Designing an antibody against a GIY-YIG domain

The target is a GIY-YIG domain-containing protein, and the sequence here may be just one domain of it. Its binding site spans a strand, a helical surface and nearby loops, mixing charged and hydrophobic side chains.

Target sequence: MHCSFEIIFMYTLYILRCKDNSLYTGIAKDLEKRLEMHRAGTGSKYVRAKSPFAVVYTETCKDRSSASKRESAVKKLSKIEKETLIK

The starting binder is an antibody Fv: VH: QVQLVQSGAEVKKPGSSVKVSCKASGYLSYLFYISWVRQAPGQGLEYLGIIDLLTGYANYNEKFKGRVTITADKSTSTAYMELSSLRSEDTAVYYCARNVKEGKRVTISLAVWGQGTMVTVSS VL: DVVMTQSPLSLPVTLGQPASISCRSSQSVSFRDGRNLLYWFQQRPGQSPRRLIYEGSNRASGVPDRFSGSGSGTDFTLKISRVEAEDVGVYYCMQNLYFPPTFGQGTKLEIK

Structure prediction before any mutation:
């Protein structure tokens, strides 16, 4: 049996719906750990100020570079465009 | 509701290049990813690479990275796959495919497929 | 790359009888959130592939309920409860936890 060790860690791009109905875009290597930080108020100032939140969108990305580029582009989207992703 | 329409069949000589297009229909299609997969006659499926239509950033199966270039035109929601230095073993149907949202989650999946583009490489 | 191994590669079946296709991966395709990033596709003669099952066990839209997927980790199964003539074709499993996505060799389903 040939064993492959080509393991590529997947990054997750996520969108949170905050209590004021605003949307927060982030990336994480381990989404669950990042969400626990947000819930604990140690994630970001934006999310802490607008808790509680709900995860309304996730997508997997091949690597950090892909995830960072996607994050930057998604942050620039209009609300209508972001809501289309979330639907 | 999403449809992927590919360019027509191509007949090419060894050593040349081919560029296949894939236009995604549907509202705000440029927000999504397009993958490319090929299938040689009578053979299985082989993944080539993927492009984010929104960013234009592509990722390649390393097997093909030296010969495949995937690009995008966000304004027309169209992806392109160019394969260079063609050989007879590149004779295949080339498919594009894209993801759809499954509940709250999206993986890079092959939910919707184009009709395929036959590329024949012969002398 | 993660190697996907299907069995059988050729599957002759009598109309109305069940069919079962196995897919084994060289590494677990279960993600940390519990999802199995395992997909099944059907390719009828002369057609593009069509997704049947996503994430191990979820039926894609428009897919008849006679198709079901099960399994976890490294071992997955596609079942057809009662084979119909329109089910003739080649079936592929695919993993998409690790890049690049990789496919099994295909299982050709034929009517006896």
């Amino acid at each position: 049996m040939h064993c492959s060790f080509e393991i590529i860690f997947m990054y997750t791009l996520y969108i949170l719906r905050c209590k004021d109905n605003s949307l927060y875009t982030g990336i994480a290597k381990d989404l669950e750990k990042r969400l626990e930080m947000h819930r604990a108020g140690t994630g970001s100032k934006y999310v802490r100020a607008k808790s509680p939140f709900a995860v309304v969108y996730t997508e997997t990305c091949k690597d950090r570079s892909s995830a960072s580029k996607r994050e930057s582009a998604v942050k620039k989207l209009s609300k209508i465009e972001k809501e289309t992703l979330i639907k | 509701q999403v449809q992927l329409v590919q360019s027509g069949a191509e007949v090419k000589k060894p050593g040349s290049s081919v560029k296949v297009s894939c236009k995604a229909s549907g509202y705000l299609s440029y927000l999504f990813y397009i993958s490319w997969v090929r299938q040689a006659p009578g053979q299985g499926l082989e993944y080539l690479g993927i492009i984010d239509l929104l960013t234009g950033y592509a990722n390649y199966n390393e097997k093909f990275k030296g010969r495949v270039t995937i690009t995008a035109d966000k304004s027309t929601s169209t992806a392109y796959m160019e394969l260079s230095s063609l050989r007879s073993e590149d004779t295949a149907v080339y498919y594009c495919a894209r993801n759809v949202k499954e509940g709250k989650r999206v993986t890079i999946s092959l939910a919707v497929w184009g009709q395929g583009t036959m590329v024949t490489v012969s002398s | 790359d993660v190697v996907m191994t299907q069995s059988p590669l050729s599957l002759p079946v009598t109309l109305g009888q069940p069919a079962s296709i196995s897919c084994r991966s060289s590494q677990s395709v279960s993600f940390r959130d519990g999802r199995n990033l395992l997909y099944w596709f059907q390719q009828r003669p002369g057609q593009s592939p069509r997704r049947l099952i996503y994430e191990g066990s979820n039926r894609a839209s428009g897919v008849p309920d006679r198709f079901s997927g099960s399994g976890s980790g490294t071992d997955f199964t596609l079942k057809i409860s009662r084979v119909e003539a329109e089910d003739v074709g080649v079936y592929y499993c695919m993993q998409n936890l690790y890049f690049p996505p990789t496919f099994g060799q295909g299982t050709k389903l034929e009517i006896k």

Residues are numbered sequentially along each chain. All structures here are computed, so every effect on binding is a prediction rather than a measurement.

What does light L37I, in CDR-L1, do to the starting design? It leaves predicted binding about the same. Leucine only grazes target Met10 and isoleucine makes no lasting contact, so there is probably little at stake. Heavy Tyr27 gains contact with target Thr84, but the start remains the best design so far.

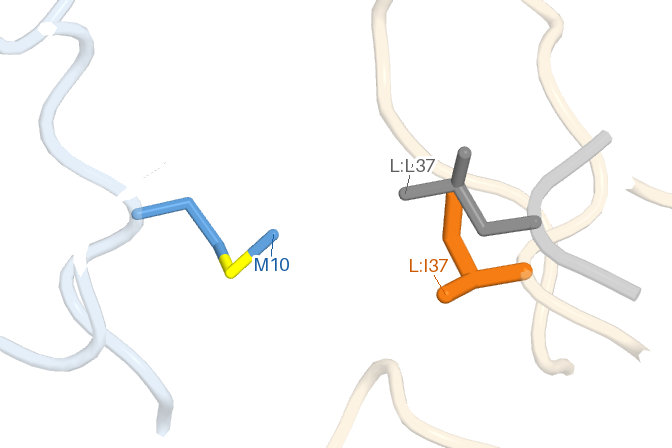
Light L37I beside target Met10, with the old side chain gray, the new one orange and the target blue. Throughout, dashed lines are the polar contacts of just the one model drawn; only those that persist from model to model count as bonds in the text.

How does heavy Y33R, in CDR-H1, fare? It is predicted to strengthen binding and is carried forward. Tyrosine hydrogen-bonds to target Glu59, whereas arginine forms a salt bridge with it and a hydrogen bond to the backbone of target Thr60, which heavy Thr107 now also contacts. These gains seem to outweigh placing a positive charge near target Arg70.

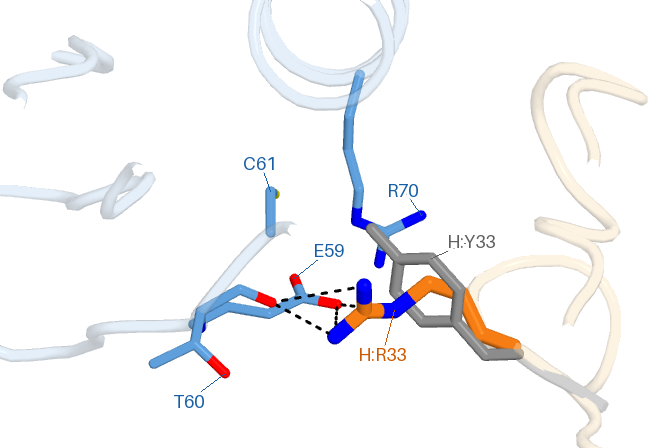
Heavy Y33R with target Glu59, Thr60, Cys61 and Arg70.

What about a larger ring in CDR-H2, heavy Y57W? The modelled interaction gets weaker. Tyrosine lies against target Ser65, Ser66 and Lys69, while tryptophan loses Ser65. The smaller, hydroxyl-bearing ring appears to suit this polar stretch of helix better.

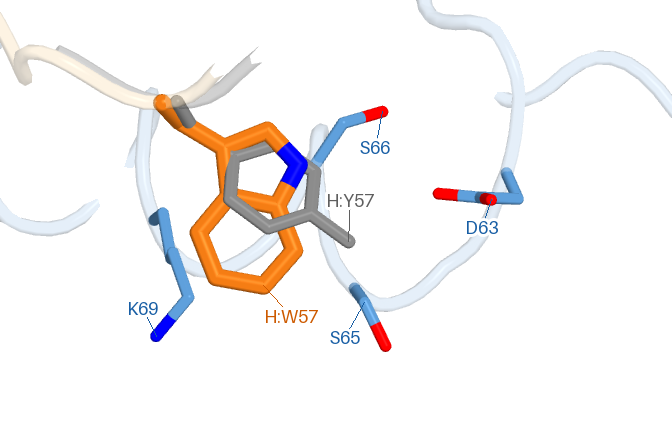
Heavy Y57W with target Asp63, Ser65, Ser66 and Lys69.

What follows from a smaller ring in CDR-H1, heavy Y27H? The design is about level by the score and is not kept. Tyrosine rests on target Thr84 and histidine merely brushes it, suggesting that this contact contributes little.

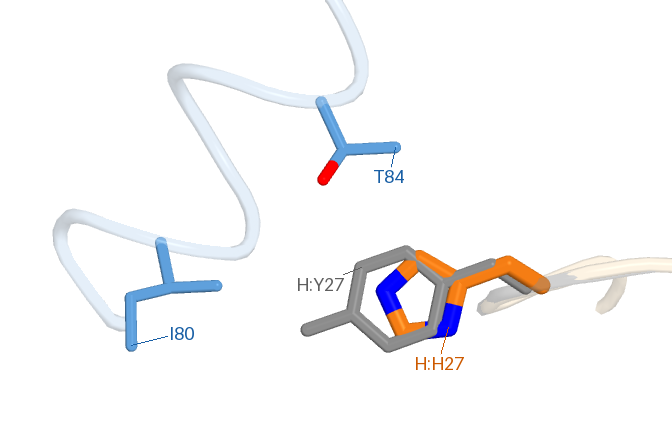
Heavy Y27H with target Ile80 and Thr84.

What does heavy L31D do in the same loop? It is predicted to weaken binding greatly. Leucine nestles among target Leu77, Glu81, Thr84 and Leu85, while its backbone hydrogen-bonds to target Arg70. The variant cannot be placed reliably on the target, so its contacts are unknown. A likely reason is the cost of burying an acid among leucines and beside a glutamate.

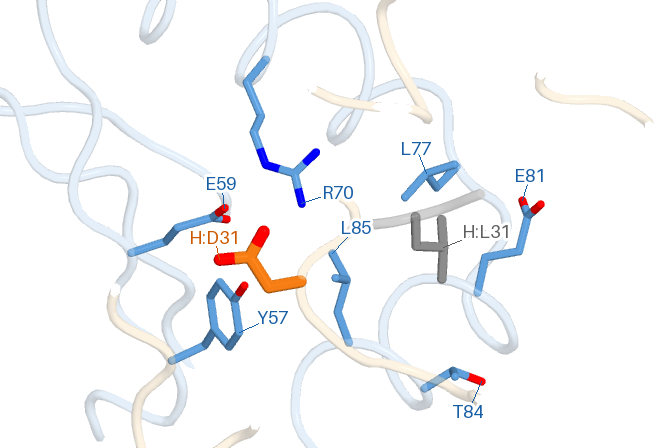
Heavy L31D laid onto the earlier design's pose, with target Arg70, Leu77, Glu81, Thr84 and Leu85.

How does heavy L31W/light R32N, changing CDR-H1 and CDR-L1 together, compare? It is far inferior by the score. Tryptophan hydrogen-bonds to target Tyr57 and Glu59 and reaches Val74, but gives up Glu81 and Thr84. Heavy Phe32 and Arg33 lose contacts too, as though the large ring crowds its neighbours. The light replacement also removes a salt bridge to target Asp30, so neither change can take the blame alone.

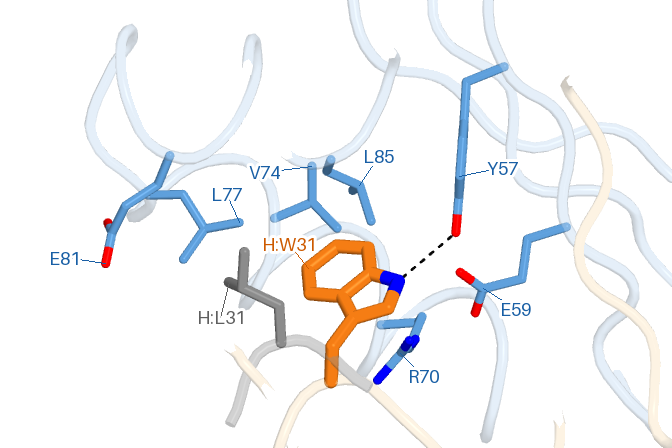
Heavy L31W with target Tyr57, Glu59, Arg70, Val74, Leu77 and Leu85.

What happens with heavy T55Y, in CDR-H2? Predicted binding weakens. Tyrosine keeps threonine's contact with target Lys69 and adds Ala73, but heavy Asp52 no longer packs against target Arg70. The added bulk may disturb a more valuable neighbouring contact.

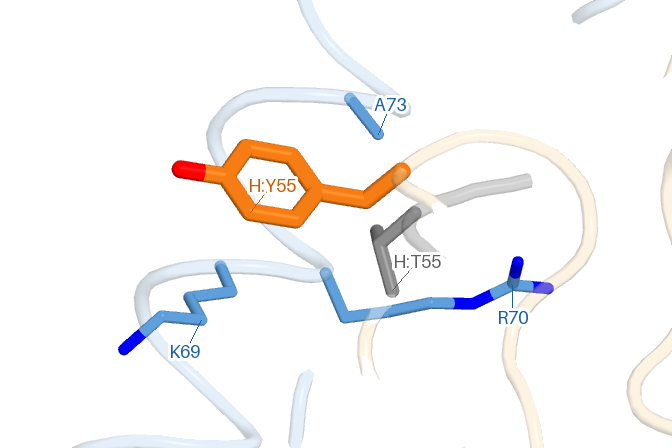
Heavy T55Y with target Lys69, Arg70 and Ala73.

What of acids in CDR-H1 and CDR-H3, heavy L31E/K101D? The modelled interaction gets much weaker, and no dependable bound arrangement emerges. The trial removes both the leucine from its largely hydrophobic patch and a lysine that lies against target Tyr57 and Ile86 and hydrogen-bonds to the latter's backbone. Carboxylates are poorly suited to either job, though their separate effects are unresolved.

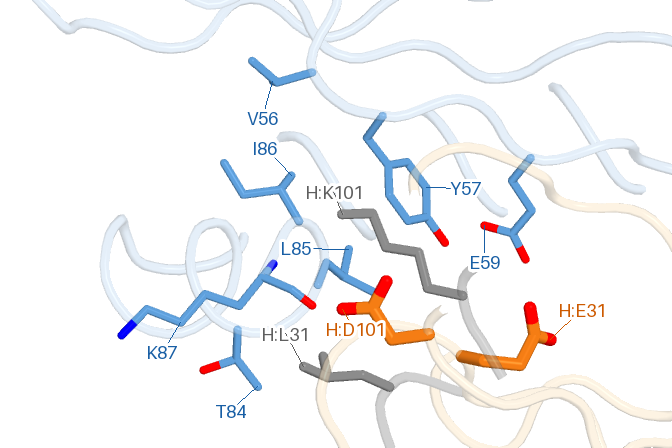
Heavy L31E/K101D laid onto the earlier design's pose, with target Tyr57, Glu59, Leu85 and Ile86.

Where does light R32N/F99V, in CDR-L1 and CDR-L3, land? It is inferior by the score. Asparagine loses the salt bridge to target Asp30 and only skims Lys29, while valine scarcely reaches target Lys62, where phenylalanine rests. Heavy Ile108 and light Asn96 pick up contacts with that lysine, but heavy Leu31 and Arg33 lose some of theirs. Either replacement could be responsible.

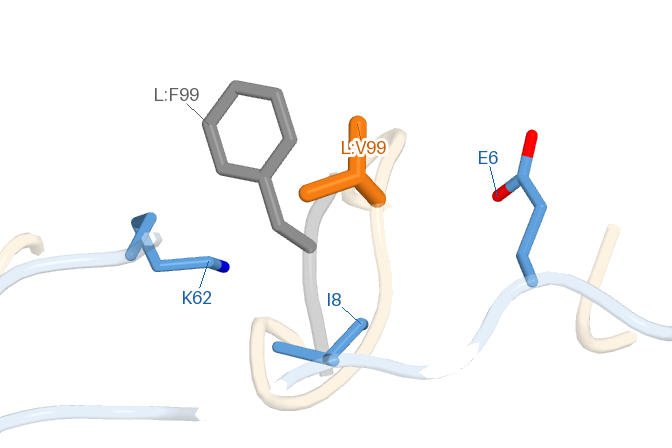
Light F99V with target Glu6, Ile8 and Lys62.

What is the effect of heavy L54V, in CDR-H2? It is predicted to weaken binding sharply. Leucine sits against target Ala73 and Leu77, whereas valine makes only glancing contact with Arg70 and Ala73. Both side chains are hydrophobic, so reach and shape probably make the difference.

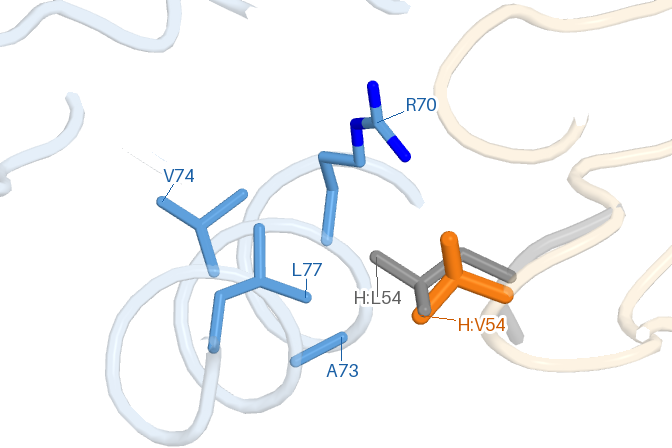
Heavy L54V with target Arg70, Ala73, Val74 and Leu77.

And when that replacement comes with one in CDR-L3, as heavy L54V/light Y98R? The result is inferior by the score to the best design so far. Valine again falls short of target Leu77, and arginine keeps tyrosine's contact with target Ile7 but not Ile8. Heavy Val106 also loses its backbone hydrogen bond to target Thr60. The drop is smaller than with valine alone, which the contacts do not explain.

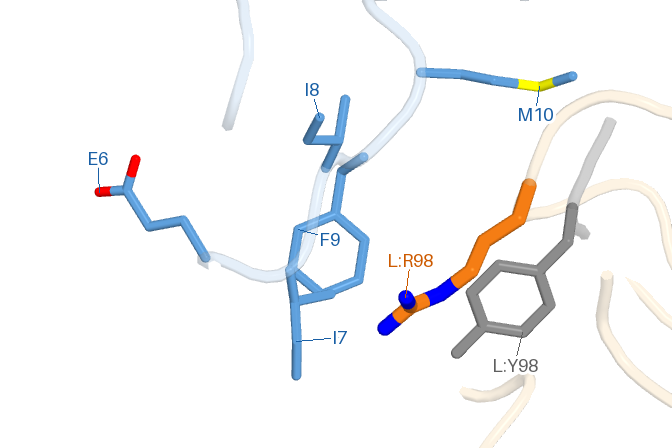
Light Y98R with target Glu6, Ile7, Ile8, Phe9 and Met10.

What do histidines in CDR-H3 and CDR-L1, heavy R105H/light F31H, bring? The modelled interaction gets stronger, and both join heavy Arg33 in the best design so far. Where arginine hardly meets target Thr58, heavy His105 packs against it and forms a hydrogen bond. Light His31 gives up phenylalanine's contact with target Ile8, and heavy Thr107 leaves target Thr60. The new hydrogen bond is a plausible source of the gain, but neither replacement is tested alone.

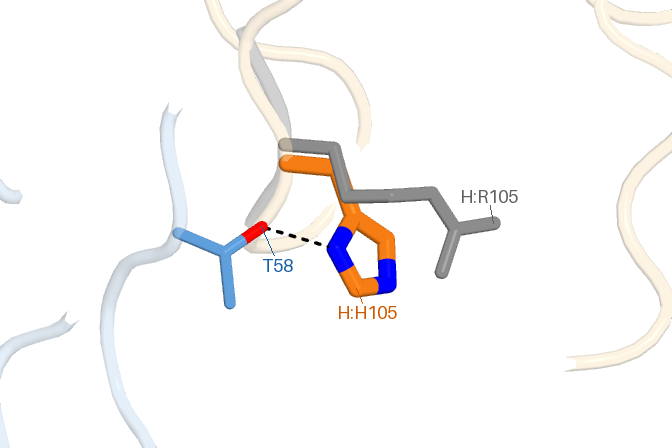
Heavy R105H with target Thr58.

How does this design respond to heavy T55W, in CDR-H2? Predicted binding becomes much weaker. Tryptophan trades threonine's contact with target Lys69 for Ala73, and heavy Tyr57 comes away from target Ser65, although heavy Asn59 gains a hydrogen bond to target Ser66. Together with the tyrosine trial, this suggests that large rings fit poorly here.

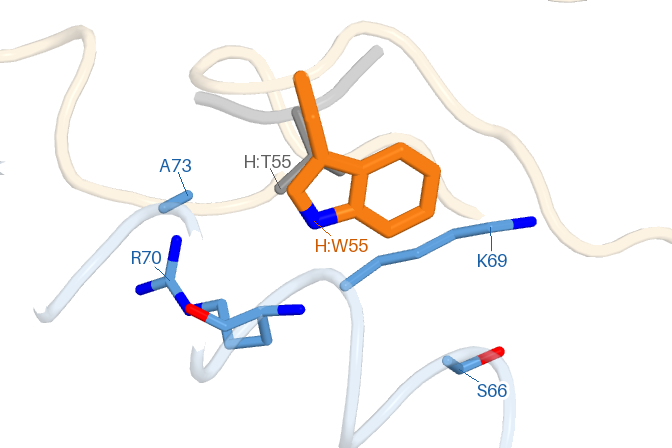
Heavy T55W with target Ser66, Lys69, Arg70 and Ala73.

What comes of heavy D52K/light L97Y, in CDR-H2 and CDR-L3? The pair is far inferior by the score, and its position on the target is uncertain. Heavy Asp52 forms a salt bridge with target Arg70, while light Leu97 only grazes target Met10. Repulsion between the new lysine and that arginine is the likelier cause, though the tyrosine may contribute.

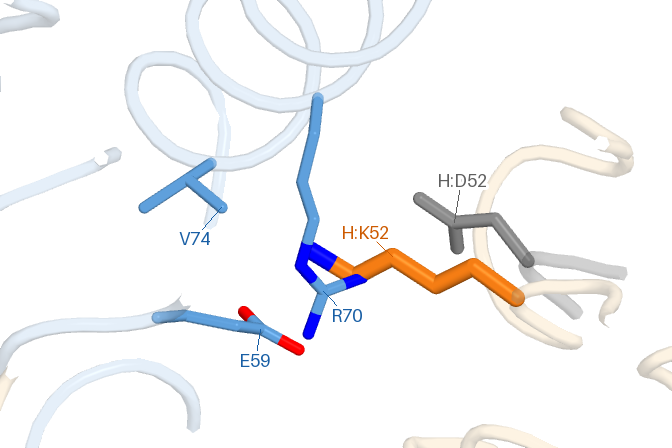
Heavy D52K laid onto the earlier design's pose, with target Glu59, Arg70 and Val74.

How about heavy L28F, in CDR-H1? The modelled interaction is essentially unchanged, and leucine stays. Phenylalanine retains the contacts with target Glu81 and Thr84 and adds Ile80, while heavy Tyr27 slips off that threonine. The gains and losses may simply cancel.

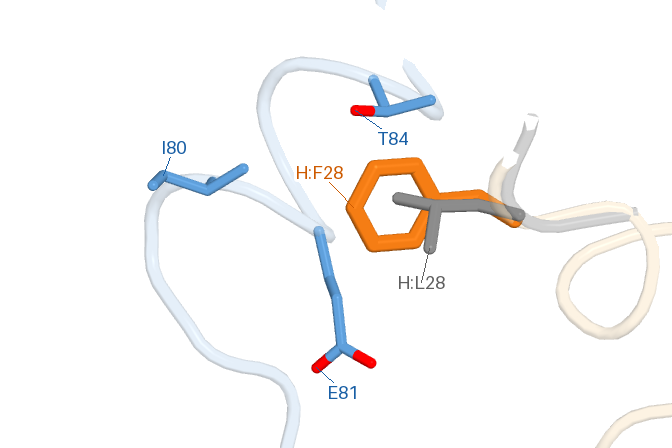
Heavy L28F with target Ile80, Glu81 and Thr84.

What does light N96S, in CDR-L3, do? It is superior by the score and is kept. Asparagine has only a marginal contact with target Met10, and serine has no persistent contact at all, so the contacts do not account for the gain.

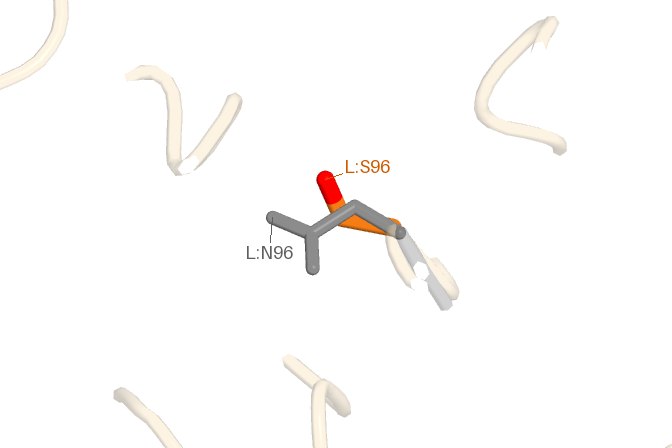
Light N96S, with no target residue close enough to be drawn.

The best design overall carries heavy Y33R/R105H and light F31H/N96S. It is far superior to the start by the score, and its interface is predicted with confidence.

Final sequence: VH: QVQLVQSGAEVKKPGSSVKVSCKASGYLSYLFRISWVRQAPGQGLEYLGIIDLLTGYANYNEKFKGRVTITADKSTSTAYMELSSLRSEDTAVYYCARNVKEGKHVTISLAVWGQGTMVTVSS VL: DVVMTQSPLSLPVTLGQPASISCRSSQSVSHRDGRNLLYWFQQRPGQSPRRLIYEGSNRASGVPDRFSGSGSGTDFTLKISRVEAEDVGVYYCMQSLYFPPTFGQGTKLEIK

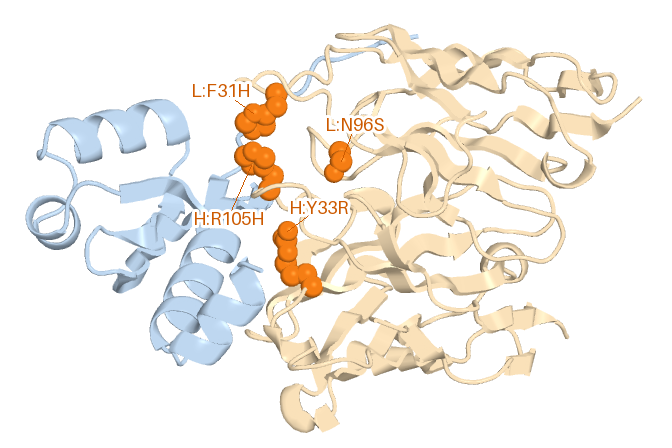
The whole final complex, with the target pale blue, the binder pale orange and the side chains that differ from the start as orange spheres.

What, then, does this target want from a binder? The predictions favor an interface carried mostly by the heavy chain. On the helices, they favor leucine at heavy positions 31 and 54, both reaching target Leu77, with compact Thr55 and aromatic Tyr57 nearby in CDR-H2 and an acid at heavy 52 facing target Arg70. Along the strand, they favor arginine at heavy 33 opposite target Glu59. The favored design also pairs the backbones of heavy Lys104 and Val106 with that strand, and hydrogen-bonds heavy His105 to target Thr58 and heavy Lys101 to the backbone of target Ile86.

In the light chain, the predictions favor Ser96 and retaining Arg32 and Phe99, which meet target Asp30 and Lys62. The evidence for those two, and for heavy 52, 101 and 105, comes only from paired replacements. Heavy 27 and 28 and light 37 tolerate the changes tried. The predictions argue against an acid at heavy 31, a shorter side chain at heavy 54, large rings at heavy 55 and tryptophan at heavy 57, and probably also against tryptophan at heavy 31 and reversed charges at heavy 52 and 101.